# Designing a minibinder for a plant leucine-rich repeat protein

The target is a leucine-rich repeat-containing N-terminal plant-type domain-containing protein from fabids.

Target sequence: MQALLAFKQGLVDDENSLLSWGREAQNKDCCQWAGVYCNNQTGHVIKLDLGDQSLQGKISPKLIHLQHLEYLNLSFNNFSWSKIPDFIGSLSNLIYLDLSYANFGGQIPNQLGNLTHLQYLDLSFNGYSVIAPENSCTKPQLAL

Starting binder: SRSKDGLELEILAEEGNTTYIRAHFGDRSIDVDLEQNPEEPNYFLIIYPDYGLSIALIYAEDEDDAYDKMMDDVLRYFRRN

All structures and binding effects here are predicted by computer, not measured in a laboratory.

1. Binder Tyr51 touches target Phe125, while strand residues Ile55 and Ala56 meet target Leu123 and Asp122. Are Tyr51→Glu, Ile55→Val and Ala56→Ser likely to reinforce the interaction? No, they likely undermine it. No reliable complex emerges, perhaps because all three shed nonpolar surface. The parent sequence, meaning the best design so far, stays until another beats it.

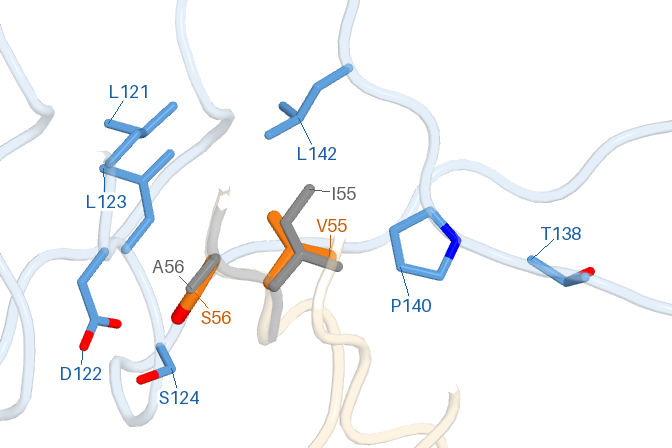
Ile55→Val and Ala56→Ser near target Asp122 and Leu123, with old side chains gray, new ones orange and target residues blue. These views use one predicted model apiece and draw its polar contacts as dashes; a bond that most other predictions lack is treated as absent in the text.

2. Binder Tyr43 and Leu57 hydrogen-bond to the backbone of target Leu118 and Leu121, respectively. What do Tyr43→Phe and Leu57→Gln do to predicted affinity? They lower it. The binder's placement becomes uncertain; phenylalanine lacks the hydroxyl, and glutamine may be too polar for this strand.

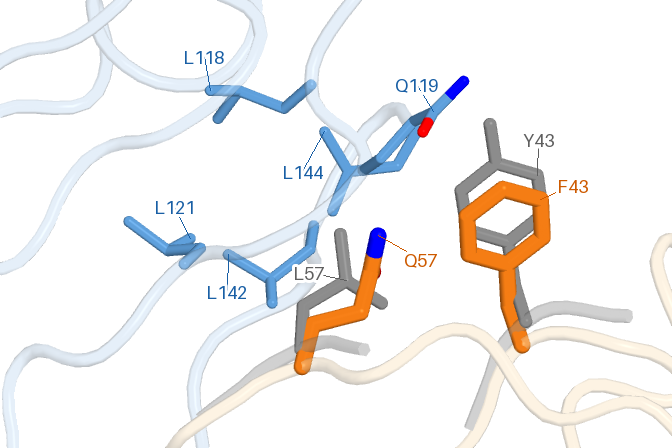
Leu57→Gln and Tyr43→Phe near target Leu118 and Leu121.

3. Binder Ile55 pairs with target Leu123 through its backbone, helix residue Lys69 has no lasting contact, and Asn81 grazes target Tyr101. Should Ile55→Phe, Lys69→Phe and Asn81→Gln keep, gain or lose binding? A large gain is predicted, and this becomes the parent sequence. Phe55 nestles against target Ile108, Leu123, Pro140 and Leu142 and adds backbone bonding to Ser124. Phe69 reaches target Tyr120, while Gln81 makes no stable contact. Covering nonpolar surface plausibly helps, though no change is tested alone.

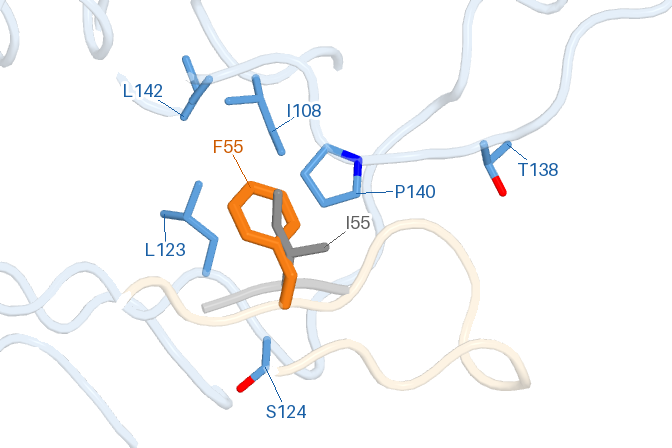
Ile55→Phe among target Ile108, Leu123, Pro140 and Leu142.

4. Binder Glu35 forms a salt bridge with target Lys139, and Ile58 rests on target Tyr120. What do Glu35→Ser and Ile58→Thr do to the modelled strength of the complex? They weaken it. Serine loses the charge pair, and threonine, though still touching Tyr120, offers less hydrophobic surface. Either could be responsible.

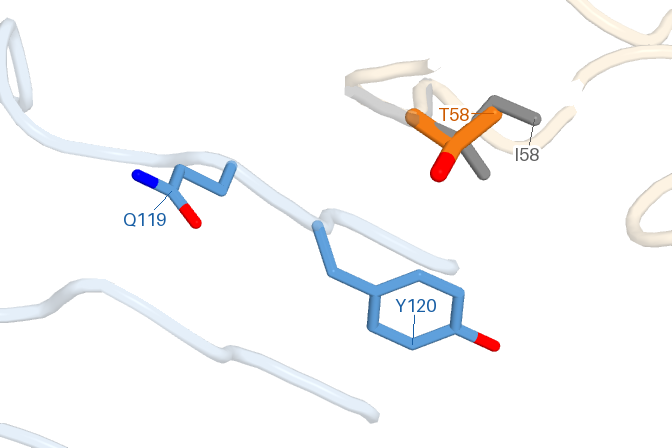
Ile58→Thr beside target Gln119 and Tyr120.

5. On the binder's helix, Phe69 touches target Tyr120, Tyr77 touches target Phe125, and Arg80 meets target Asp52 and Phe76. Are Phe69→Tyr, Tyr77→Met and Arg80→Tyr likely to reinforce the interaction? No, they likely undermine it severely. Met77 and Tyr80 both lie against target Tyr101, but the Tyr120 contact and Asp52 salt bridge disappear, and binder Arg76 leaves Tyr101. The helix may sit less well.

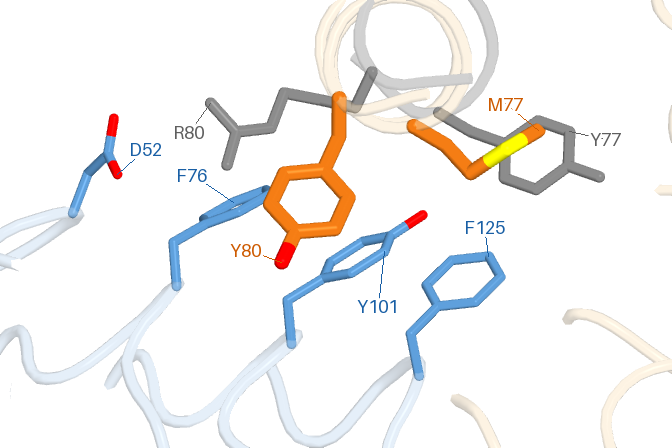
Arg80→Tyr and Tyr77→Met near target Asp52, Phe76, Tyr101 and Phe125.

6. Binder Ile47 has no regular target contact, whereas Phe69 leans on target Tyr120. What do Ile47→Gln and Phe69→Gly do to predicted affinity? They lower it. Gln47 hydrogen-bonds to target Lys139, and binder Asp73 and Arg76 to Tyr120, but the ring contact is gone. Glycine may also loosen the helix.

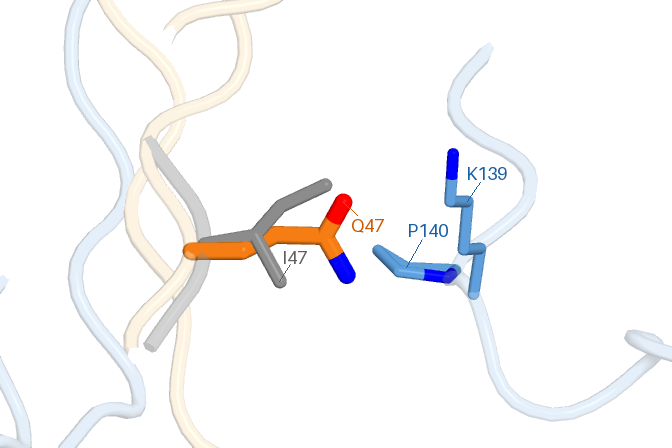
Ile47→Gln beside target Lys139 and Pro140.

7. Binder loop residue Leu53 touches target Ile108. Binder Arg76 bridges target Asp98 and Asp122, bonds to Ser100 and lies against Phe76 and Tyr101. Would Leu53→Glu and Arg76→Ser keep, gain or lose binding? A heavy loss is expected. No convincing arrangement is found, plausibly because serine cannot balance the aspartates and glutamate suits a nonpolar neighbour poorly.

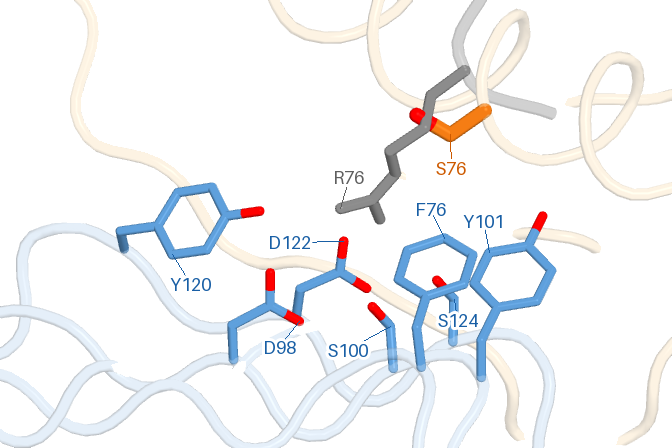
Arg76→Ser near target Asp98, Ser100 and Asp122.

8. Binder Phe55 sits in the target's hydrophobic patch around Ile108, and Arg80 meets target Asp52 and Phe76. What do Phe55→Leu and Arg80→Trp do to the complex's computed strength? They weaken it greatly. Leu55 retains only backbone bonding to target Leu123, while Trp80 trades the salt bridge for target Tyr101. Leucine may be unable to fill the ring's space.

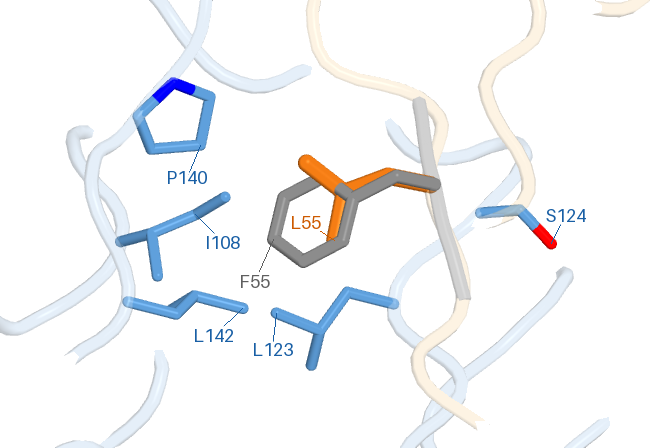
Phe55→Leu near target Ile108, Leu123 and Leu142.

9. Binder Arg76 pairs with target Asp98 and Asp122, and Arg80 pairs with target Asp52 while touching Phe76. Are Arg76→Lys and Arg80→His likely to reinforce the interaction? Yes, they likely do, and both enter the parent sequence. Lys76 keeps arginine's contacts and, like binder Asp73, gains a hydrogen bond to target Tyr120. His80 stays on target Phe76 without the Asp52 bridge, which therefore seems dispensable. Smaller side chains may let the helix settle better.

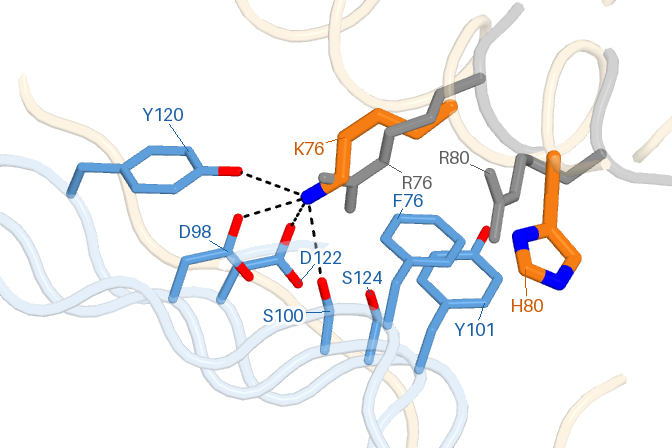
Arg76→Lys and Arg80→His near target Phe76, Asp98, Tyr120 and Asp122.

10. Binder Tyr48 covers target Ser124 and Phe125, Phe55 occupies the hydrophobic patch, and Lys76 bridges the target's two aspartates. What do Tyr48→Ile, Phe55→Asp and Lys76→Tyr do to predicted affinity? They lower it sharply. The model cannot place the binder confidently. Charge among nonpolar residues and its removal from an acidic site are both plausible causes.

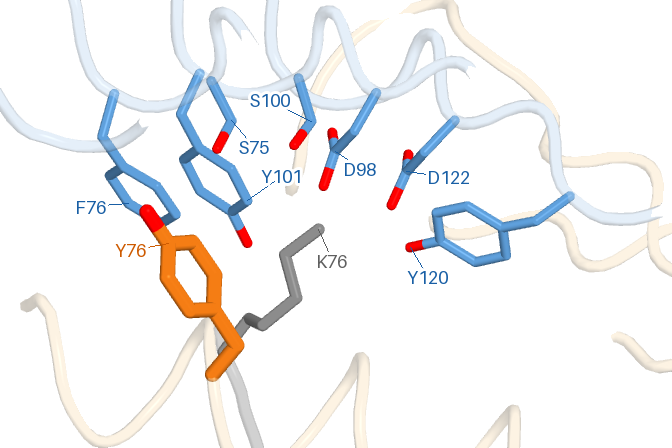
Lys76→Tyr, overlaid on the earlier design's pose, near target Asp98, Tyr101 and Asp122.

11. Binder Leu53 touches target Ile108 and Tyr128, while Ser54 sits against target Ser124 and bonds to the backbone of Phe125. Should Leu53→Phe and Ser54→Tyr keep, gain or lose binding? They are predicted to lose a great deal. No dependable complex forms; two adjacent rings may crowd the start of the paired strand.

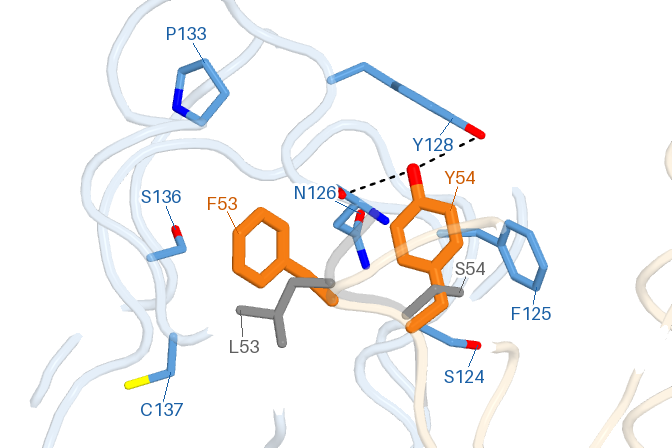
Ser54→Tyr and Leu53→Phe near target Ser124, Phe125 and Tyr128.

12. Binder strand residues Leu45 and Ile47 make no consistent target contact. What do Leu45→Asp and Ile47→Trp do to the modelled strength of the complex? They weaken it markedly. Both reach target Lys139, aspartate through a salt bridge, so the contacts do not explain the result. The original residues may support the binder's own fold.

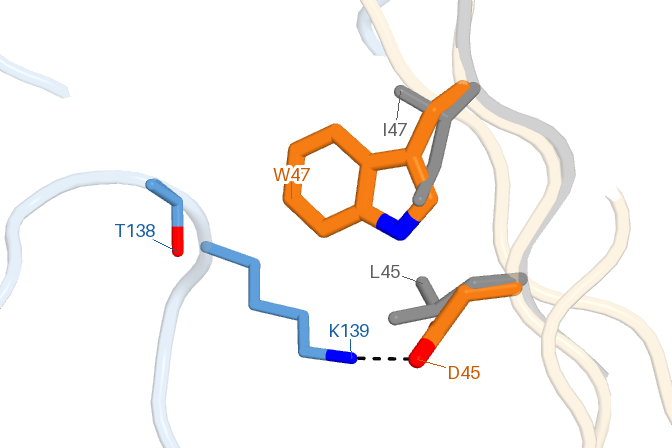
Leu45→Asp and Ile47→Trp beside target Thr138 and Lys139.

13. Binder Ser54 bonds to target Phe125, and Phe55 contacts target Ile108, Leu123 and Leu142. Are Ser54→Glu and Phe55→Met likely to reinforce the interaction? No, they likely undermine it badly. The binding geometry becomes uncertain. Glutamate may be too large for serine's place, and flexible methionine a poor substitute for a ring.

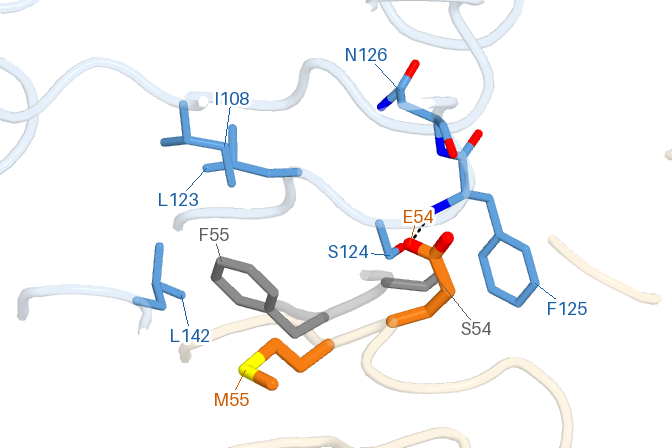
Phe55→Met and Ser54→Glu near target Ile108, Leu123 and Phe125.

14. Binder Phe55 lies in the hydrophobic patch, and His80 touches target Phe76. What do Phe55→Ile and His80→Arg, both starting residues, do to predicted affinity? They lower it steeply. Arg80 regains target Asp52, and Ile55 keeps the backbone bonds but loses the side-chain packing. Strand pairing and a restored salt bridge apparently cannot replace that packing.

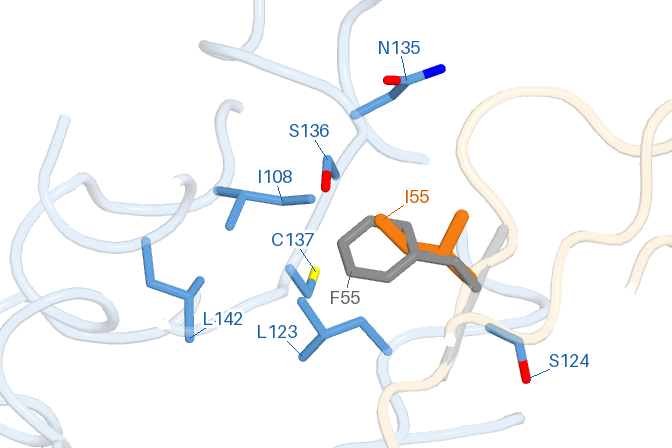
Phe55→Ile near target Ile108, Leu123 and Leu142.

15. Binder Tyr48 meets target Ser124 and Phe125, and Leu53 meets target Ile108 and Tyr128. Would Tyr48→Leu and Leu53→Ile keep, gain or lose binding? A large loss is expected. Leu48 holds only Phe125, while Ile53 leaves Ile108, keeps Tyr128 and adds target Val130 and Thr138. Shape seems to matter here as well as hydrophobicity.

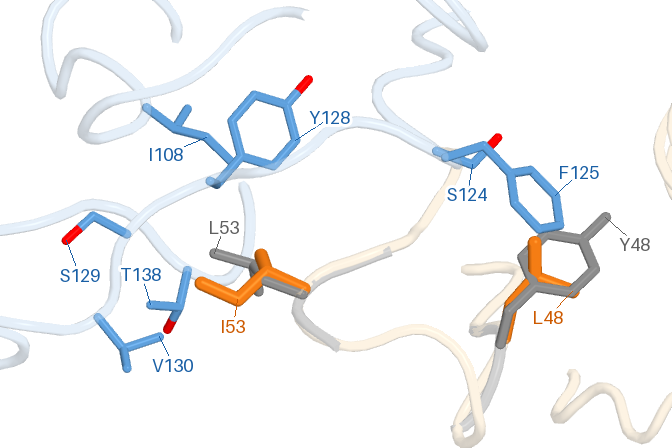
Leu53→Ile and Tyr48→Leu near target Ile108, Phe125, Tyr128 and Val130.

16. Binder Ala56 touches target Asp122, and binder Asp73 hydrogen-bonds to target Tyr120. What do Ala56→Val and Asp73→Ser do to the complex's computed strength? They strengthen it, and both join the parent sequence. Val56 contacts both Tyr120 and Asp122, although Ser73 and binder Lys76 make no bond to Tyr120. Valine suits strands and may fill space, while serine may relieve repulsion from Asp122, which lay close to Asp73 in the starting design.

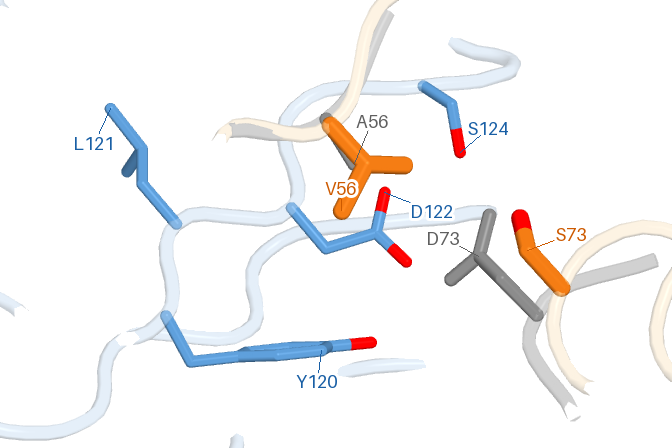
Ala56→Val and Asp73→Ser beside target Tyr120 and Asp122.

17. Binder Leu45 has no persistent target contact, Ser54 bonds to target Phe125, and Lys76 pairs with target Asp98 and Asp122. Are Leu45→Glu, Ser54→Tyr and Lys76→Val likely to reinforce the interaction? No, they likely undermine it greatly. No trustworthy placement results. Lost positive charge, crowding at position 54 or a disturbed fold could each contribute.

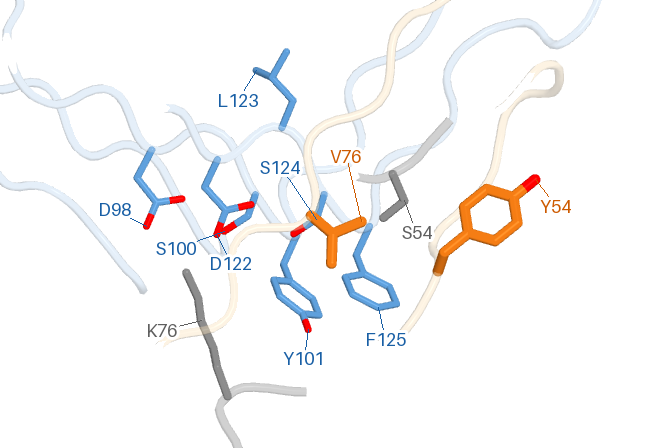
Lys76→Val and Ser54→Tyr, overlaid on the earlier design's pose, near target Asp98, Asp122 and Phe125.

Design 16 is the best overall, with a confidently modelled interface and far better predicted binding than the start. It carries Ile55→Phe, Ala56→Val, Lys69→Phe, Asp73→Ser, Arg76→Lys, Arg80→His and Asn81→Gln.

Final binder: SRSKDGLELEILAEEGNTTYIRAHFGDRSIDVDLEQNPEEPNYFLIIYPDYGLSFVLIYAEDEDDAYDFMMDSVLKYFRHQ

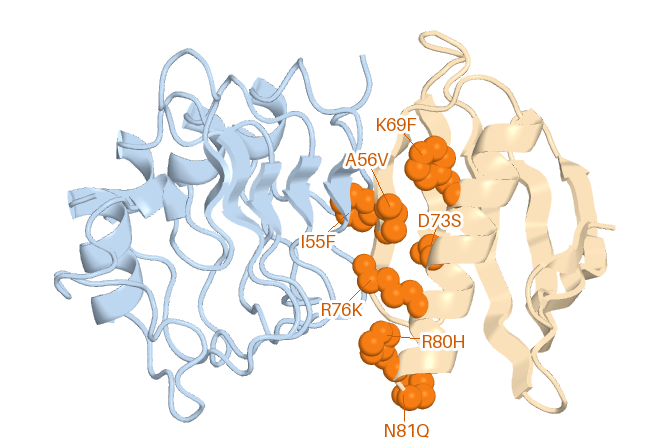
The final complex, with the target pale blue, the binder pale orange and changed side chains as orange spheres.

Although changes were always tested in groups, the predictions favor a consistent pattern. Binder residues 54 to 59 run along target Gln119 to Phe125, held by backbone bonds. This strand does best with small Ser54, aromatic Phe55 against target Ile108 and Leu123, and nonpolar Val56, Leu57 and Ile58. Around it, the favored binder keeps Leu53 on target Ile108, Tyr48, Tyr51 and Tyr77 on target Phe125, Tyr43 bonded to target Leu118, and Glu35 paired with target Lys139.

On the binder's helix, the predictions favor a positive residue at 76 for target Asp98 and Asp122, a small neutral one at 73, and histidine at 80 against target Phe76. They argue against bulk at binder position 54, replacing the ring at 55, removing the charge at 76, and giving up Leu45 or Ile47 for extra contacts with target Lys139.